An arginine projects from a helix of the ribonuclease VapC, offering a positive charge beside a patch of leucines and alanines. This surface is the target of a 63-residue helical minibinder.

Target sequence: MSYSLDTNVLLFASDRSSARHRAARAFLESCASSPEVLCLTWQTLMGYLRIATHPGIFTSPLSPDEAWANIDALLSLPHVRVVTEQDGFPDAYRHVTAGTTVRANLVPDAHLAALLFQNGVRTLYSNDRDFRKFESLDVRDPFA

Starting binder: DNKERYKKAAETAKKYYKKYGSEDFEKFIEKAEKILEKSKGSESTYDFFLILLNGFEKRYYLQ

Structure prediction before any mutation:
């Protein structure tokens, strides 16, 4: 089976000052040991790169080279894959958003939901409750 | 120091790799070393790599 995770997991694992740092480390370690396929997206990875290098947001900002090194290490694991948009994405987007009004700041979340739907990935580990609006996803708390 | 912790963990893992013969594990270690060399490894990158190394090697302990 396969699953995905959101940007916050990677950010907390890189931020020693975060109250969730230890839990995020443990979760990411479990991902590396799991027999299940971890499906990442460029939306998630670019979100990590943007925030982890941001001096106004991240307590100890990473250099771009440091953030890329972490991404490259993740992608070096044999059971980690990057999944992307497929043909028919507009219909997939309409499908995952049919049951709710999606505007503004929810659009990126719906994009991710549609992308995961197209690639047969149901399980998403996120502590962001907004993802629970998408019935196509089985949203699980990585820190529970 | 995370560099020292990573090196000790990687050396131990290489001994386990030789015992179990996993090509995937060897490839991960080689890629990680190249990445760390190119990025001039920092305390934060060694810390992140420790997470992945510790997790990945468990796939071979539990078999």
């Amino acid at each position: 089976m396969s699953y995905s995770l959101d940007t916050n997991v990677l950010l907390f694992a890189s931020d020693r000052s975060s109250a969730r740092h230890r839990a995020a480390r443990a979760f990411l370690e479990s991902c590396a040991s799991s027999p299940e396929v971890l499906c990442l997206t460029w939306q998630t990875l670019m979100g990590y790169l943007r925030i982890a290098t941001h001096p106004g947001i991240f307590t100890s900002p990473l250099s771009p080279d440091e953030a890329w090194a972490n991404i490259d290490a993740l992608l070096s694991l044999p059971h980690v894959r990057v999944v992307t948009e497929q043909d028919g994405f507009p219909d997939a987007y309409r499908h995952v958003t049919a049951g709710t009004t999606v505007r503004a700041n929810l659009v990126p979340d719906a994009h991710l939901a549609a992308l995961l739907f197209q690639n047969g990935v149901r399980t998403l580990y996120s502590n962001d409750r907004d993802f629970r609006k998408f019935e196509s996803l089985d949203v699980r708390d990585p820190f529970a | 120091d995370n560099k020292e912790r990573y090196k000790k963990a990687a050396e131990t893992a290489k001994k386990y790799y030789k015992k179990y013969g996993s090509e995937d594990f060897e490839k991960f270690i080689e890629k990680a070393e190249k990445i760390l060399e190119k990025s001039k490894g920092s305390e934060s990158t060694y810390d992140f790599f420790l997470i992945l190394l510790n997790g990945f090697e468990k796939r071979y302990y539990l078999q």

All structures and effects here come from comparing computed models of the complex, and none is measured. Each candidate mutates the incumbent, the best binder so far. Mutated residues are always the binder's, and their contact partners are the target's.

## Positions 31 and 51

What do K31H and I51Y do, when Lys31 touches target Ser76 and Ile51 lies against Arg25, Leu28 and Glu29?

They are predicted to weaken binding greatly. No reliable binding arrangement emerges, perhaps because tyrosine is too bulky for the isoleucine's space, though either mutation could be responsible.

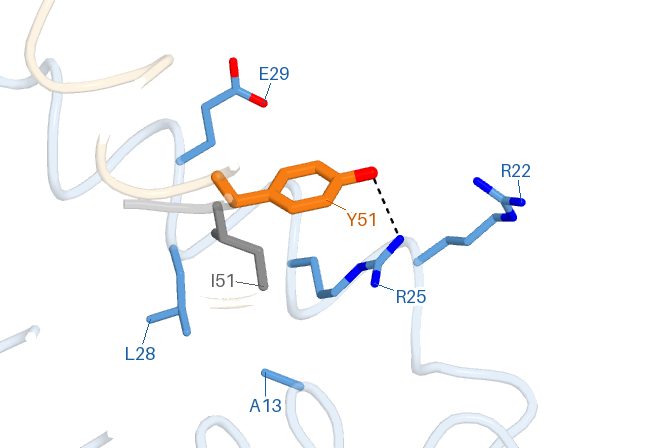
I51Y is shown with the old side chain gray, the new one orange, and target residues including Arg25, Leu28 and Glu29 blue. In every panel, a dashed line is a polar contact in that particular model; the text follows the consensus of the predictions, so the two can differ.

## Positions 54 and 55

Asn54 and Gly55 both graze target Glu29, and Gly55 also skims Ala32 and Ser33. How do N54H and G55Y fare?

The calculation strongly disfavors them and cannot place the binder with confidence. Glycine lets helices approach closely, so a ring here may hold them apart.

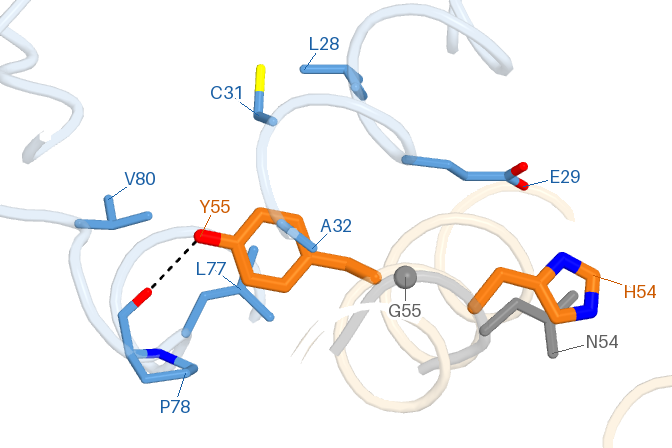
G55Y and N54H appear with target Leu28, Glu29 and Ala32.

## Positions 24 and 54

What about D24L and N54E, where Asp24 rests on target Pro78 and Asn54 brushes Glu29?

Predicted binding is much weaker. Leu24 hardly reaches Pro78, Glu54 brings a negative charge near Glu29, and binder Arg59 loses target His79. Lost packing may matter, but the mutations' effects are not separated.

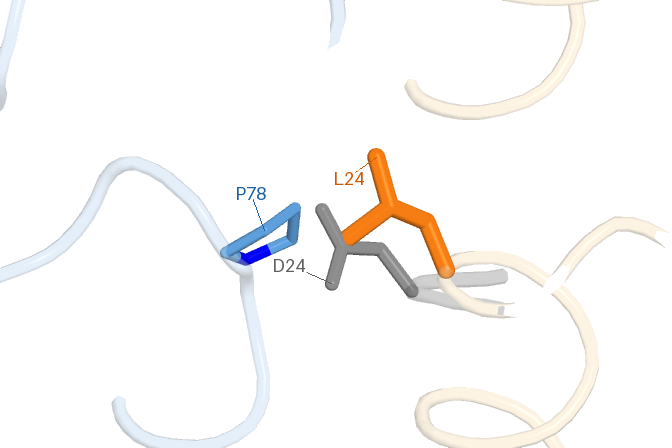
D24L is drawn with target Pro78.

## Positions 31 and 47

Lys31 meets target Ser76, while Asp47 forms a salt bridge with Arg25. What follows from K31Q and D47L?

This candidate is disfavored by the calculation. Gln31 keeps Ser76, but Leu47 only skims Ala13, His21 and Arg25, and binder Phe49 loses target Ala69. The missing charge pair is a likely cost.

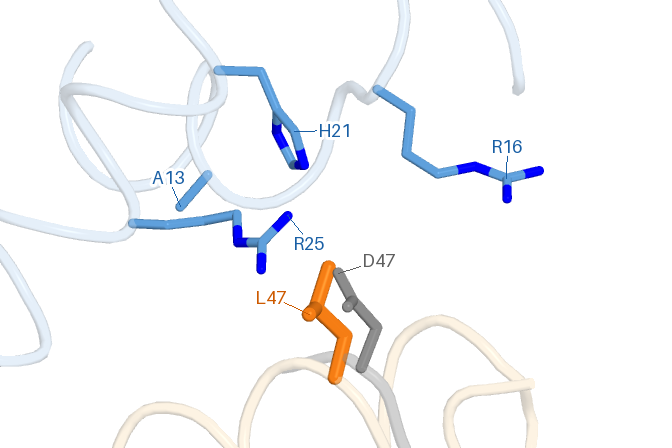
D47L appears with target Ala13, His21 and Arg25.

## Positions 56 and 59

How do F56Y and R59K compare, when Phe56 covers target Leu77 and Pro78, and Arg59 touches Ser33 and His79 and hydrogen-bonds to the Ser34 backbone?

They are predicted to weaken binding sharply. Tyr56 retains only Pro78, Lys59 only Ser33, and binder Phe49 loses target Ala69. Even these conservative swaps seem to loosen the fit.

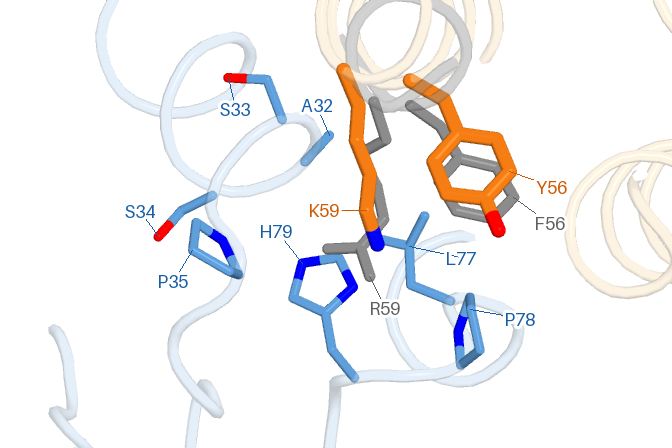
F56Y and R59K are shown with target Ser33, Ser34, Leu77, Pro78 and His79.

## Positions 51 and 56

Ile51 sits against target Arg25, Leu28 and Glu29, and Phe56 against Leu77 and Pro78. What happens with I51V and F56Q?

The pair is predicted to strengthen binding and becomes the incumbent. Both residues keep those partners, Gln56 adds a hydrogen bond to the target's Ala32 backbone, and binder Asp47 gains packing against target Arg25. The new bond may help, though the smaller valine could too.

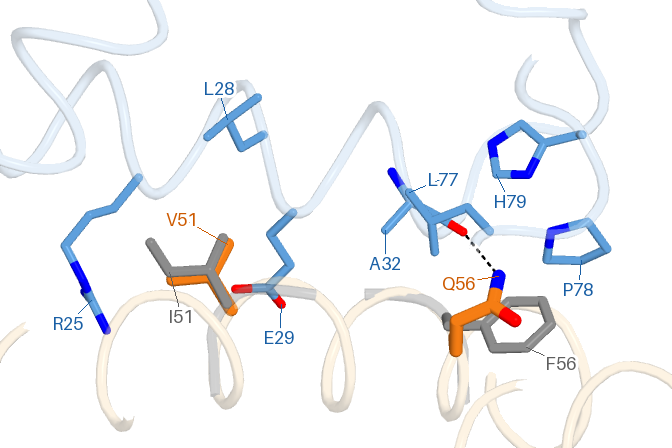
F56Q and I51V appear with target Arg25, Leu28, Ala32 and Leu77.

## Positions 48 and 54

What comes of F48Y and N54R, with Phe48 nestled against target Leu28, Asn70 and Leu74, and Asn54 now against Glu29?

The calculation disfavors them. Tyr48 keeps its partners, adds Ala13 and Ser14, and hydrogen-bonds to Ser14 and the Leu10 backbone. Arg54 still touches Glu29 but nears the positive Arg25, and contacts shift around target Glu66 and Ala69. Repulsion, or the cost of burying a hydroxyl, may outweigh the added bonds.

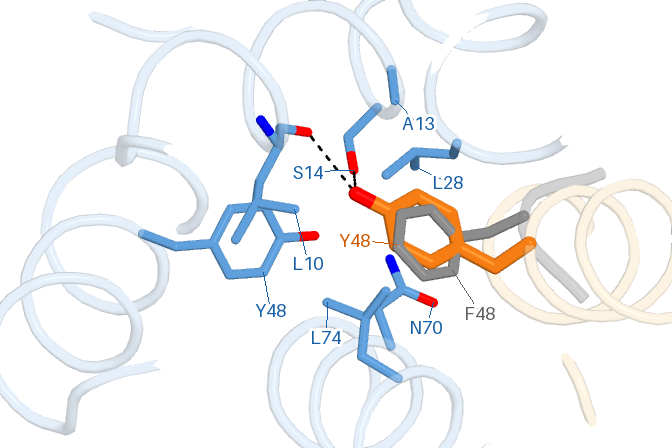
F48Y is drawn with target Leu10, Ser14, Leu28 and Leu74.

## Positions 51 and 52

Val51 contacts target Arg25, Leu28 and Glu29, and Leu52 contacts Ala73, Leu74 and Leu77. What do V51S and L52R change?

They are predicted to weaken binding severely, leaving no dependable placement. A polar and a charged side chain probably suit this largely hydrophobic patch poorly.

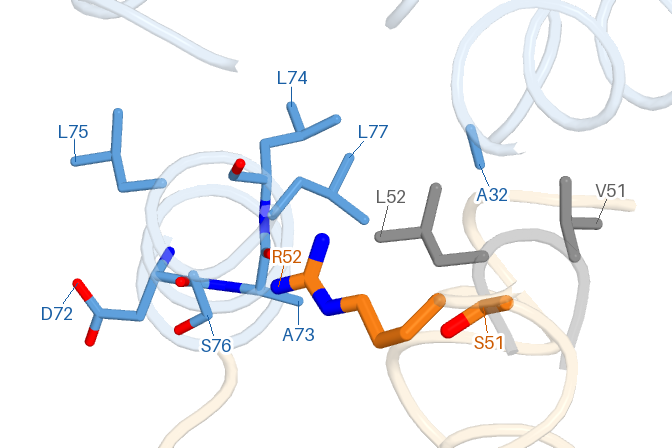
L52R and V51S are laid onto the earlier pose beside target Ala73, Leu74 and Leu77.

## Positions 45 and 59

Thr45 skims target Glu66, Ala69 and Asn70, while Arg59 touches Ser33 and bonds to the Ser34 backbone. How do T45V and R59L fare?

The calculation favors them, and both join the incumbent. Val45 settles against Glu66, and Leu59 gives up the hydrogen bond but lies along Ser33, Ser34 and Pro35. Better nonpolar packing at either position may explain the gain.

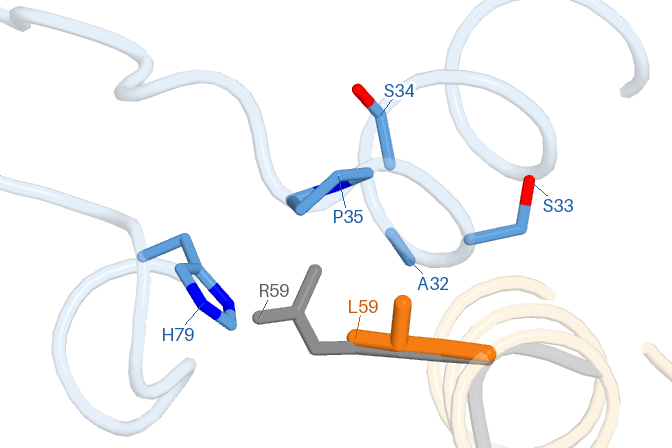
R59L appears with target Ser33, Ser34 and Pro35.

## Positions 28 and 48

What about F28Y and F48V, when Phe28 covers target Ser76 and Leu77, and Phe48 meets Leu28, Asn70 and Leu74?

This candidate is heavily disfavored, and its modelled position is uncertain. Valine may leave a hollow where the ring sat, and the tyrosine hydroxyl may add its own cost.

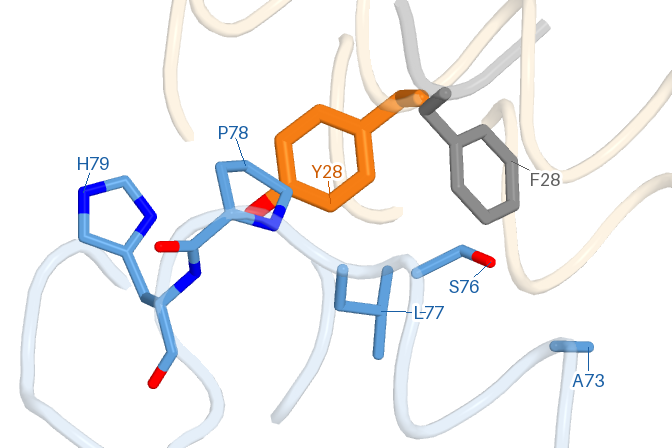
F28Y is overlaid on the earlier pose with target Ser76 and Leu77.

## Positions 31 and 58

Lys31 leans on target Ser76, and Lys58 forms a salt bridge with Glu29. What results from K31L and K58L?

Binding is predicted to weaken greatly, with no trustworthy complex to inspect. Leucine cannot pair with the charge of Glu29, which plausibly contributes.

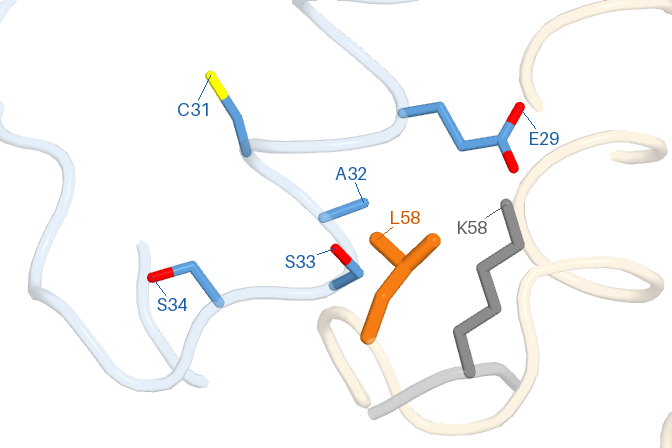
K58L is laid onto the earlier pose near target Glu29 and Ser33.

## Positions 3 and 31

What do K3R and K31R do, given that Lys3 has no steady partner and Lys31 touches target Ser76?

Predicted binding is essentially unchanged, so the incumbent stays. Arg3 remains off the interface and Arg31 keeps Ser76, consistent with one long, positive side chain standing in for another.

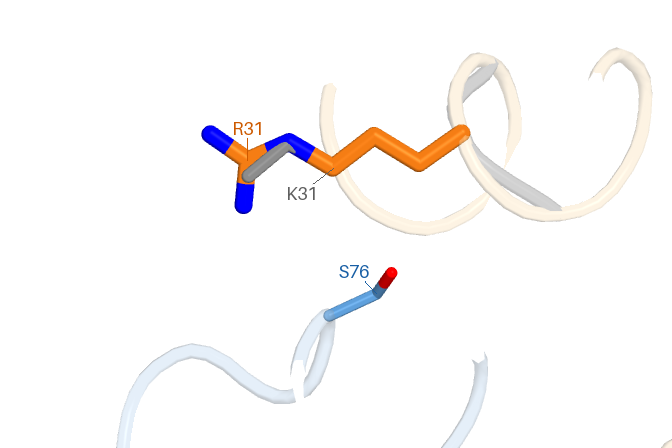
K31R is shown with target Ser76.

## Positions 28 and 54

Phe28 lies over target Ser76 and Leu77, and Asn54 just reaches Glu29. How do F28H and N54Y compare?

The calculation strongly disfavors them and finds no convincing docking. The smaller, more polar histidine may cover Leu77 poorly, although Tyr54 could also interfere.

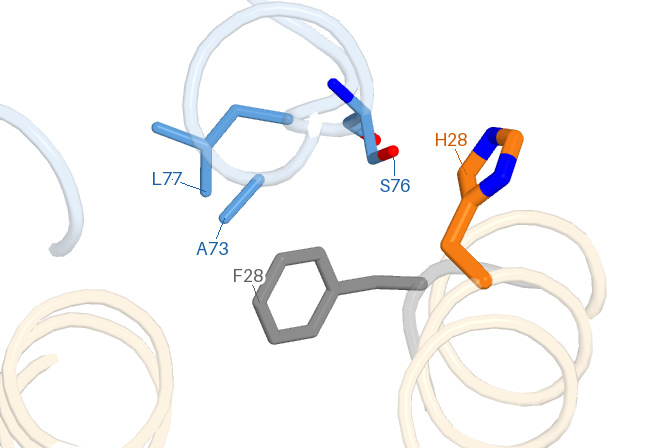
F28H is superimposed on the earlier pose with target Ala73, Ser76 and Leu77.

## Positions 46 and 56

Tyr46 has no steady target contact, whereas Gln56 bonds to the Ala32 backbone and touches Leu77 and Pro78. What follows from Y46A and Q56L?

They are predicted to weaken binding substantially. Leu56 keeps only Pro78, and packing rearranges around target Glu66, Ala69 and Ala73. Losing the bond and Leu77 may be costly, and Tyr46 may have supported the binder's fold.

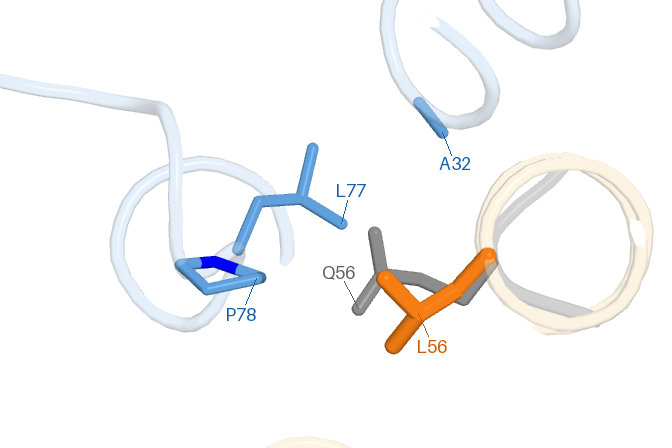
Q56L appears with target Ala32, Leu77 and Pro78.

## Positions 36 and 44

What happens with L36I and S44V, when Leu36 lacks a steady partner and Ser44 grazes target Ser14 and Leu62?

The pair is disfavored by the calculation. Val44 engages Leu62 and Glu66, binder Phe48 gains target Ala73, and target Ala69 passes from binder Phe49 to Val45. These contacts do not readily explain the decline.

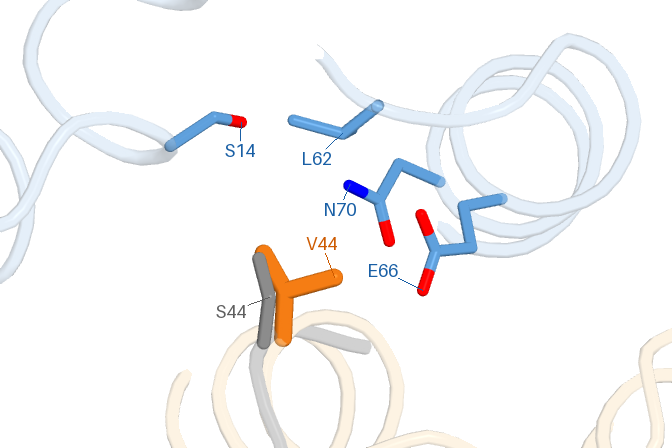
S44V is drawn with target Ser14, Leu62 and Glu66.

## Positions 54 and 57

Asn54 brushes target Glu29, and Glu57 makes no lasting contact. What do N54E and E57V change?

The calculation is about neutral, and neither is kept. Glu54 nears the like-charged Glu29, Val57 stays uninvolved, and binder Tyr60 gains target Pro78. Glu54 seems tolerable here, casting suspicion on D24L in the earlier pairing.

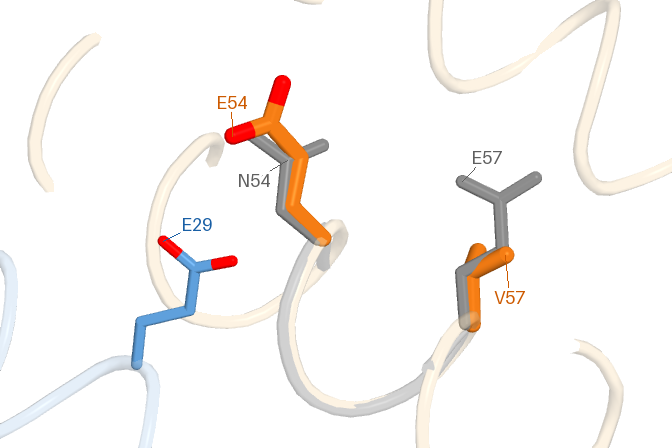
N54E and E57V are shown with target Glu29.

## Positions 49 and 59

How do F49R and L59Y fare, with Phe49 on target Ala69 and Ala73, and Leu59 along Ser33, Ser34 and Pro35?

Predicted binding is far weaker, and the binder has no reliable placement. Alanines offer arginine no countercharge, and tyrosine may crowd the loop.

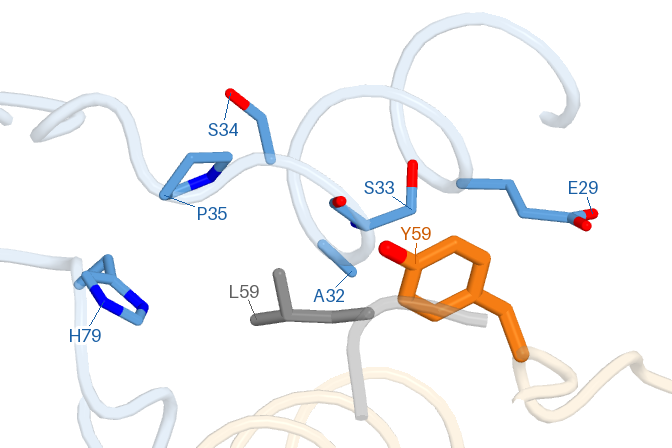
L59Y is overlaid on the earlier pose beside target Ser33, Ser34 and Pro35.

## Positions 35 and 39

Ile35 rests against target Ala69 and Asp72, and Ser39 skims Asp65 and Ala69. What comes of I35Y and S39A?

They are strongly disfavored, and the calculation yields no credible complex. Tyrosine may be too large to fit between these helices.

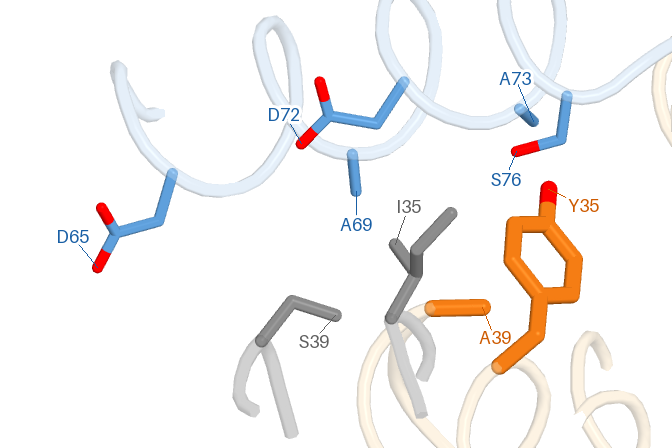
I35Y and S39A are laid onto the earlier pose with target Asp65, Ala69 and Asp72.

## What the target wants

The best design carries I51V, F56Q, T45V and R59L. It has a confidently modelled interface and is predicted to bind more strongly than the start.

Final binder: DNKERYKKAAETAKKYYKKYGSEDFEKFIEKAEKILEKSKGSESVYDFFLVLLNGQEKLYYLQ

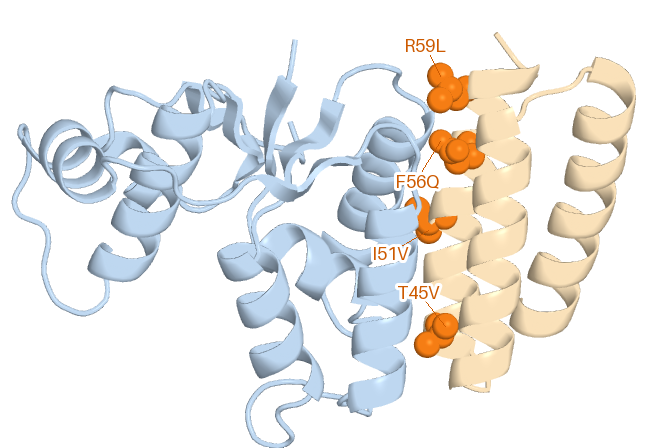
The final complex shows the target pale blue, the binder pale orange and the mutated side chains as orange spheres.

The predictions favor a hydrophobic center, with binder Phe28, Phe48, Phe49 and Leu52 covering the target's leucines and alanines, flanked by compact Ile35 and Val51. Around it, they favor a negative Asp47 facing target Arg25 and a positive Lys58 facing target Glu29. They also favor Gln56, whose amide reaches the target's Ala32 backbone, and nonpolar Val45 and Leu59 against target Glu66 and Pro35, respectively.

Because the mutations come in pairs, each preference is an inference. The calculation disfavors candidates that put charge into the center, shrink its rings, remove a salt bridge, or introduce tyrosine at close-fitting binder positions such as 35, 51 and 55. Extra contacts alone do not ensure stronger predicted binding.